# Minibinder design against a Rhodanobacteraceae hemerythrin-domain protein

The target is the hemerythrin HHE cation binding domain-containing protein from Rhodanobacteraceae.

Target sequence: MSETIFEALRESHATQRSLVRKLQRSEPGPHRVELFTALRIELAAHEAAEERYLYVPMLMDDRGLHSSRDALADHHKMDDLIEEMQTRNHAGRSWTANLAKLSEELHDHLREEEKIFFQLAGKILTAPQKTGLAKKYRKDFAAHEKRLRAE

Starting binder: RRRRRLLRRLDDEEDREFLEFLQEQLERLKSFVSSGSGGSGNPDFVFLLAERQYKRFVRNNPDQASDDIEELWREIRSIYRNHKARRRARRRQ

A model of the two together, with the target as the first chain:
């Protein structure tokens, strides 16, 4: 049975949820830095591949325009929070406050995407598109992840 | 130098795929501008997606994007800036 783009995306969503929850429970120190690095890489690779292989196809249908625009705005918000959190001090009140905001934005974004955007995409995309996009998403995700880990 | 080009075969494929992506976005932008369908908001969204992907590509390939990629990106920016300028002029009428 061929994997669909939704199954591939949900796998990354599960990883993102797990990492942000571990971060919220973490103590300051090297492990917290490792968790934040892992979340940052996962989210960056996911966003890059998702935008190219889900949002772009969805933008080609008028029914998908509003959901794609809203989802992209969420990516911008999370990117801004991540950028602010790339400070030397992963223990400060500002950093912790931004983590709470990031967690809220991420959970809300993933819930809306899974319950609304994926349902709409299931109606707009053809069965061949769903499986073909999964393969492209996975290839692009892996390429981004590999390059981000090398840095 | 020849050995470096062979070792970058995966990078060449990525460059080609990204060039094709940018060409597609350019065609979409030209279509929106020429058709006059500015109510959809698609030109802004097409540009935002292209810009995000371009920034990622440059970050991942810091040695340099090909001349073709840079030329295509410059054309995309020019078309979008002209579109925004015309939109502002119409609103002032």
């Amino acid at each position: 049975m061929s994997e669909t783009i939704f199954e591939a995306l949900r796998e990354s969503h599960a990883t993102q949820r797990s990492l942000v929850r571990k971060l919220q429970r973490s103590e300051p120190g090297p492990h917290r830095v490792e968790l934040f690095t892992a979340l940052r890489i996962e989210l960056a690779a996911h966003e890059a591949a998702e935008e190219r292989y889900l949002y772009v196809p969805m933008l080609m249908d008028d029914r998908g325009l509003h959901s794609s625009r809203d989802a992209l705005a969420d990516h911008h918000k999370m990117d801004d929070l991540i950028e602010e959190m790339q400070t030397r001090n992963h223990a400060g009140r500002s950093w912790t406050a931004n983590l709470a905001k990031l967690s809220e934005e991420l959970h809300d974004h993933l819930r809306e995407e899974e319950k609304i955007f994926f349902q709409l995409a299931g109606k707009i995309l053809t069965a061949p598109q769903k499986t073909g996009l999964a393969k492209k998403y996975r290839k692009d995700f892996a390429a981004h992840e590999k390059r981000l880990r090398a840095e | 130098r020849r050995r470096r080009r062979l070792l970058r075969r995966l990078d060449d494929e990525e460059d080609r795929e990204f060039l094709e992506f940018l060409q597609e976005q350019l065609e979409r932008l030209k279509s929106f501008v020429s058709s006059g369908s500015g109510g959809s908001g698609n030109p802004d969204f097409v540009f935002l997606l292209a810009e995000r992907q371009y920034k990622r590509f440059v970050r991942n390939n810091p040695d340099q994007a090909s001349d073709d990629i840079e030329e295509l990106w410059r054309e995309i920016r020019s078309i979008y800036r002209n579109h925004k300028a015309r939109r502002r002029a119409r609103r002032r009428q």

All structures and outcomes here are computed predictions, not measurements.

## Helix 2 and the contacts alongside it

Round 1. Carrying N60->L at the end of helix 2, the binder is predicted to hold the target more strongly than the starting design does. The asparagine hydrogen-bonds to target H144 and rests against R147. Leucine gives up that bond but lies against H144, R147 and L148, suggesting that this patch rewards nonpolar contact. The swap is kept.

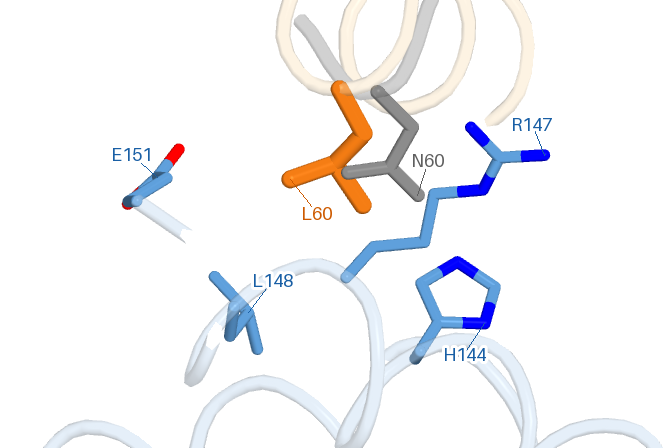
N60->L beside target H144, R147, L148 and E151, with the old side chain gray, the new one orange and target residues blue. Dashes in these pictures mark polar contacts in a single prediction; only those that persist from model to model count as bonds in the text.

Round 2. F45->W + R56->K + R59->F, all in helix 2, likely disfavors complex formation and is dropped. The bulkier tryptophan keeps target L59, L65, R69 and L72 but loses S68. Lysine leaves target A48 and E51 to pair with E47 and D79, while phenylalanine forfeits the salt bridge to E151. Any of the three could be responsible.

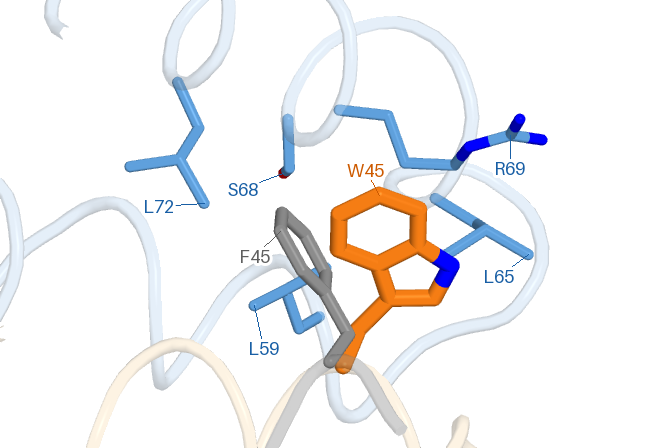
F45->W among target L59, L65, S68, R69 and L72.

Round 3. E14->P + S40->N + R59->L is predicted to weaken binding and is discarded. Proline removes a salt bridge to target R147, and binder D11 and E13 lose theirs too, perhaps because proline distorts helix 1. Leucine cannot pair with target E151, and loop position 40 only grazes target D62 either way.

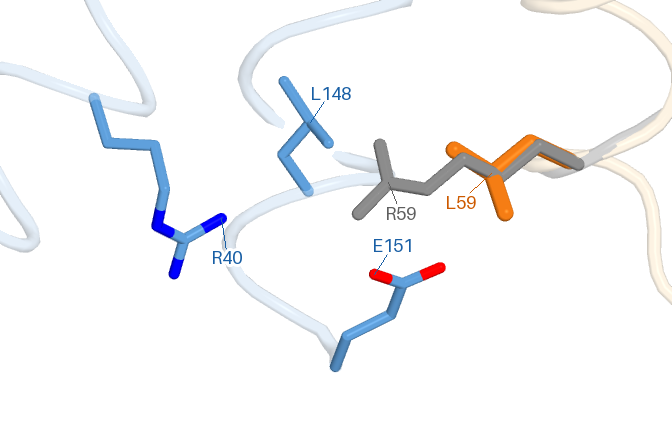
R59->L near target R40, L148 and E151.

## The central face around target R52 and L59

Round 4. The model suggests that F21->W + G39->K leaves affinity higher than before, and both swaps are kept. In helix 1, phenylalanine lies against target R52 and V56. Tryptophan covers R52 and Y53 and hydrogen-bonds to the R52 backbone, which phenylalanine's ring cannot do. The loop lysine only brushes target D62, so tryptophan is the likelier cause, though it is not tested alone.

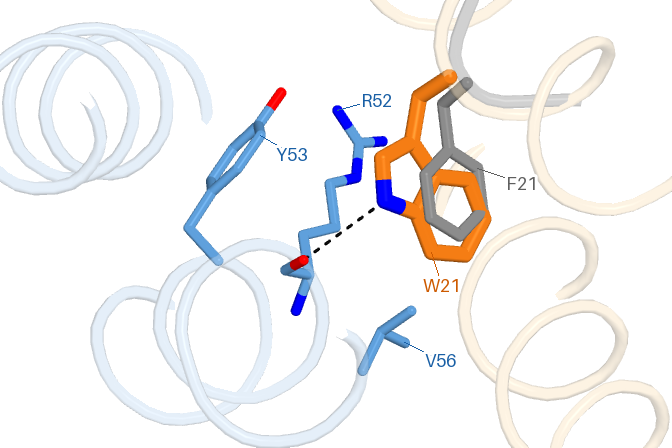
F21->W beside target R52, Y53 and V56.

Round 5. After R28->N + F45->L + R77->E, the binder is expected to gain affinity over the best design so far, and all three carry forward. Leucine keeps target L59, L65 and R69 while releasing L72. Binder N42 now reaches target L65, and binder L49 reaches Y55, so the smaller side chain may let helix 2 settle better. Position 28 still meets target M60, and position 77 in helix 3 makes no lasting contact.

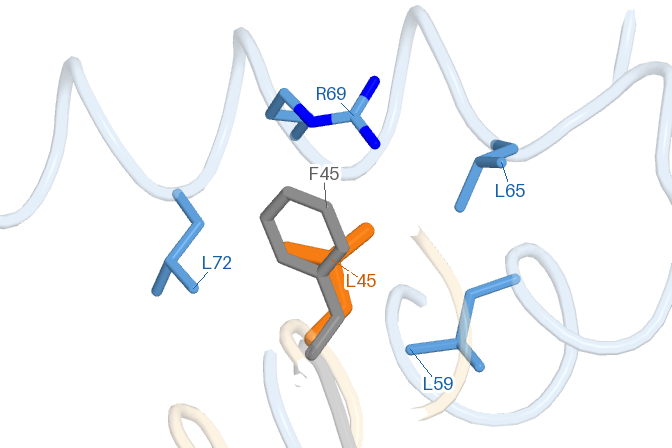
F45->L among target L59, L65, R69 and L72.

Round 6. Carrying E51->M + R59->K, the binder forms a modelled interaction about as strong as that of the best design so far, and neither swap is kept. Binder position 51 stays off the interface. Lysine loses both the salt bridge to target E151 and an unfavorable approach to target R40, which suggests that this bridge is dispensable.

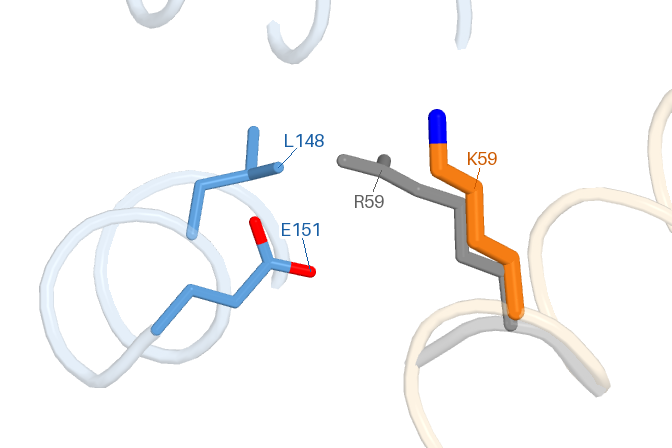
R59->K near target L148 and E151.

Round 7. F32->L + V46->L + Q53->S likely favors complex formation, and the set is kept. The longer side chain at 46 adds target V56 to its contact with L59, while leucine at 32 leaves L59 and retains M60. Serine keeps a hydrogen bond to target R52 but loses glutamine's packing there and its bond to the A48 backbone. Binder N42 gains hydrogen bonds to target D62 and the L59 backbone. The benefit may come from this joint repacking.

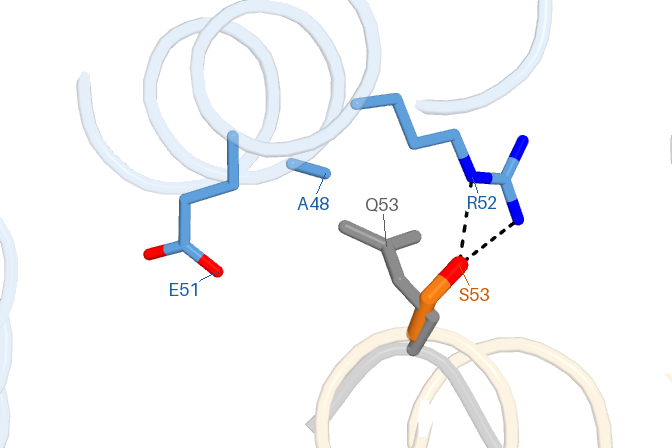
Q53->S beside target A48, E51 and R52.

Round 8. L49->I has essentially no effect on predicted binding, so leucine stays. From the middle of helix 2, both isomers touch target E51, Y55, V56 and L72. This pocket apparently accepts either branching pattern.

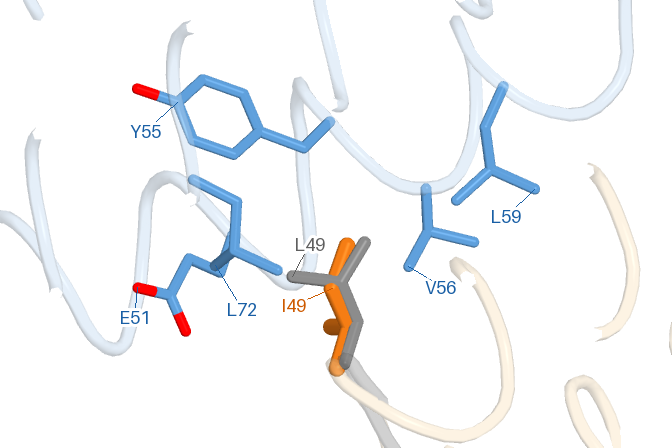
L49->I among target E51, Y55, V56, L59 and L72.

## The rim, the outer surface and the pocket at target Y55

Round 9. The model suggests that G41->D leaves affinity about where it was, and glycine stays. At the start of helix 2, glycine only skims target L65 and R69, whereas aspartate forms a salt bridge with R69. Competition from water may leave such a pair worth little.

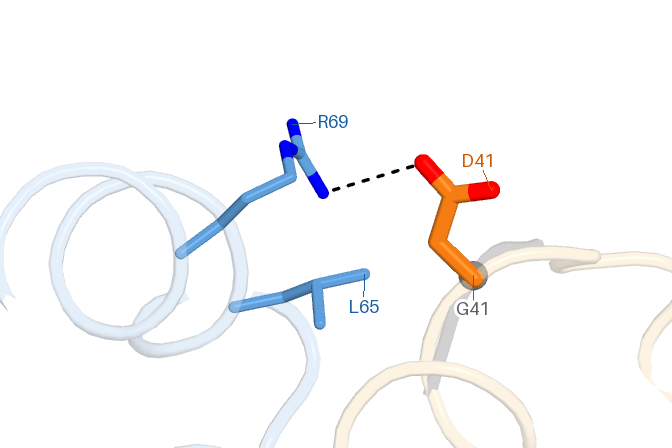
G41->D near target L65 and R69.

Round 10. After A65->P + R86->V, the binder is expected to be level in affinity with the best design so far. Neither the loop position nor the helix 3 position engages the target before or after, and neither swap is adopted.

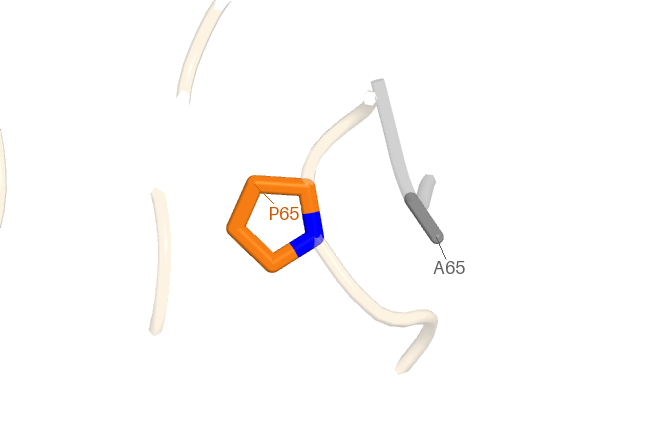
A65->P, with no target residue near enough to draw.

Round 11. Carrying L48->E + L49->I + R59->H, the binder roughly matches the best design so far in predicted strength, and the set is dropped. Leucine at 48 hardly reaches target L72, while glutamate lies against it and hydrogen-bonds to H76. Histidine replaces the salt bridge to target E151 with a hydrogen bond, and isoleucine preserves the pocket contacts. The effects may be small or may cancel.

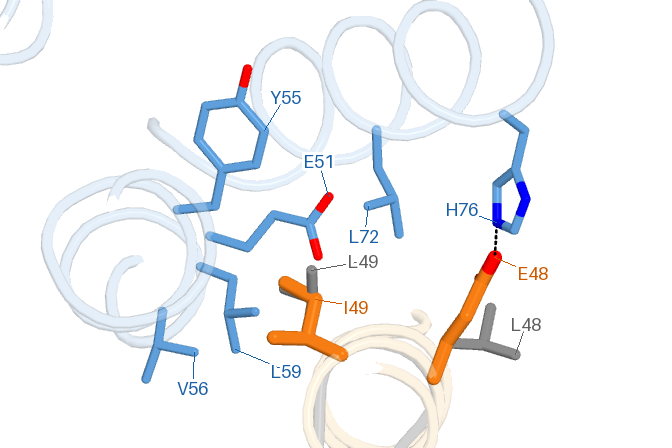
L49->I and L48->E with target E51, Y55, V56, L59, L72 and H76.

Round 12. E17->S in helix 1 likely leaves complex formation unaffected and is not kept. Glutamate lies along target K139 and pairs with its charge, whereas serine merely grazes Y53. Binder E13 also pairs with K139, which may explain why the loss is tolerated.

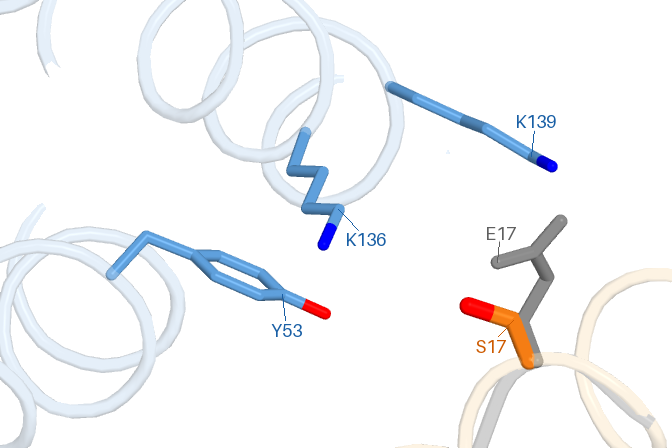
E17->S near target Y53, K136 and K139.

Round 13. D12->E + G41->D + L49->I makes no clear difference to computed binding and is set aside. Aspartate again pairs with target R69 and now also rests against it. Isoleucine meets the same pocket residues as leucine, and position 12 in helix 1 stays out of contact.

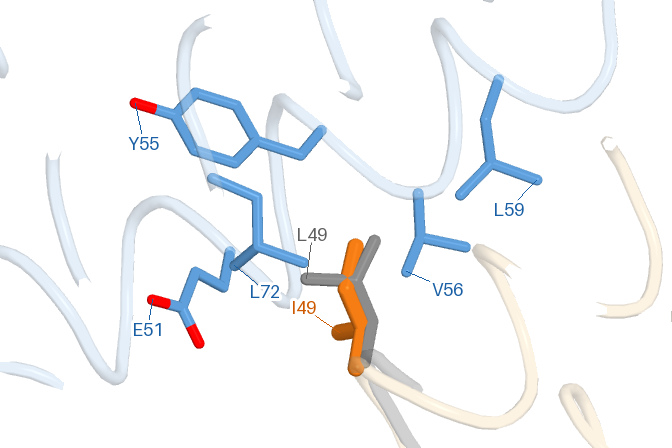
L49->I beside target E51, Y55, V56, L59 and L72.

Round 14. The model suggests that L22->F + G41->D + L49->I leaves affinity much as before, so none is retained. The new ring in helix 1 finds no target partner, just as leucine finds none. The other two swaps repeat their contacts from the previous round, and binder L48 gains contact with target L72 to no evident benefit.

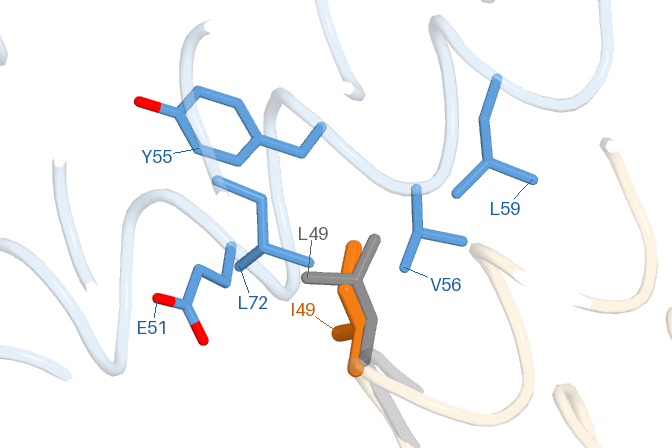
L49->I surrounded by target E51, Y55, V56, L59 and L72.

Round 15. After K30->R + L48->E, predicted affinity is on a par with the best design so far, which stands. Position 30 in helix 1 has no lasting target contact. Glutamate again meets target L72 and hydrogen-bonds to H76, and the contacts do not explain why this brings no gain.

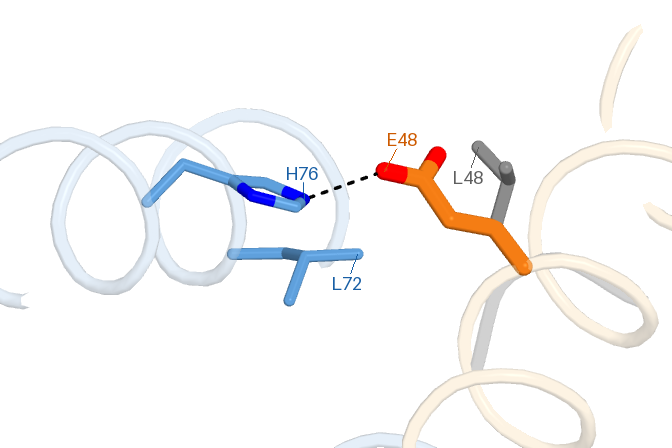
L48->E beside target L72 and H76.

## The target's C-terminal helix and the patches at M60 and L72

Round 16. Carrying L10->E + N28->R + L49->I, the binder is modelled to bind about as well as the best design so far, and the set is left out. Glutamate turns a glancing contact with target K146 into a salt bridge. The restored arginine touches target V56 as well as M60, and isoleucine fills the usual pocket. This hints that R28->N contributes little in round 5.

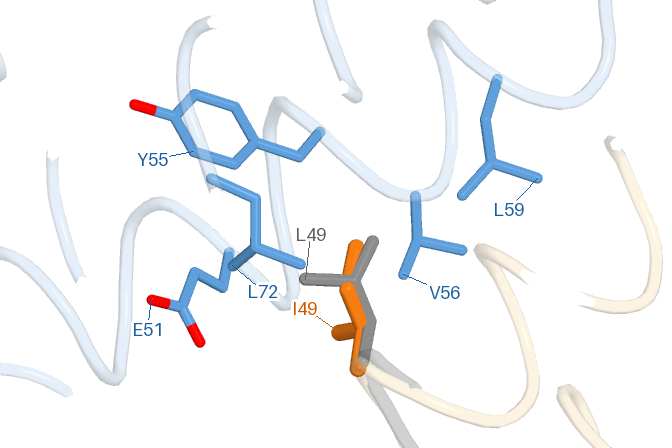
L49->I with target E51, Y55, V56, L59 and L72.

Round 17. L48->I + L60->F likely leaves complex formation unchanged and is not kept. Position 48 only brushes target L72 either way. Phenylalanine holds target R147 and L148 but loses E151, and binder N61 loses its hydrogen bond to R147. A larger nonpolar group seems tolerated here without adding anything.

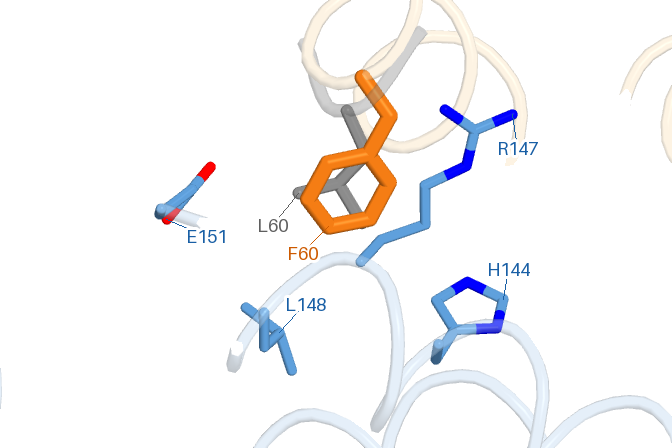
L60->F near target H144, R147, L148 and E151.

## The whole interface

The best design overall comes from round 7. Its predicted binding is far better than that of the start, and its interface is modelled with confidence. It carries F21->W + R28->N + F32->L + G39->K + F45->L + V46->L + Q53->S + N60->L + R77->E.

Final binder: RRRRRLLRRLDDEEDREFLEWLQEQLENLKSLVSSGSGKSGNPDLLFLLAERSYKRFVRLNPDQASDDIEELWREIESIYRNHKARRRARRRQ

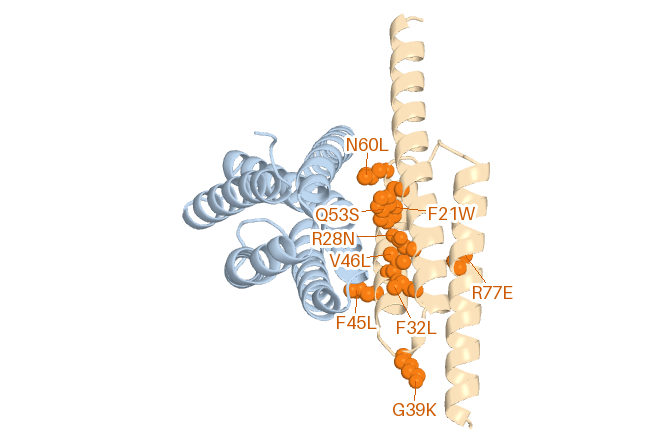
The final complex, with the target pale blue, the binder pale orange and side chains that differ from the start as orange spheres.

The predictions favor medium-sized aliphatic side chains at binder positions 45, 46 and 49, covering target Y55, V56, L59, L65 and L72. Leucine serves at all three, and isoleucine does equally well at 49. Position 60 prefers a nonpolar residue against target R147 and L148, the only gain traced to a single swap. Tryptophan at 21 and serine at 53, both bonded to target R52, belong to favored combinations.

Polar contacts surround this core. Binder R52 pairs with target E47, E51 and D79, and binder N42 bonds to target D62, though neither is ever swapped. Binder R56 pairs with target E51, and the acidic residues of helix 1 face target K139 and R147.

The predictions disfavor the combinations containing proline at 14, or tryptophan at 45 with lysine at 56. Both also put a hydrophobic residue at 59, so a polar one is the safer choice there. Extra salt bridges or hydrogen bonds from binder positions 10, 41 and 48 bring no predicted gain.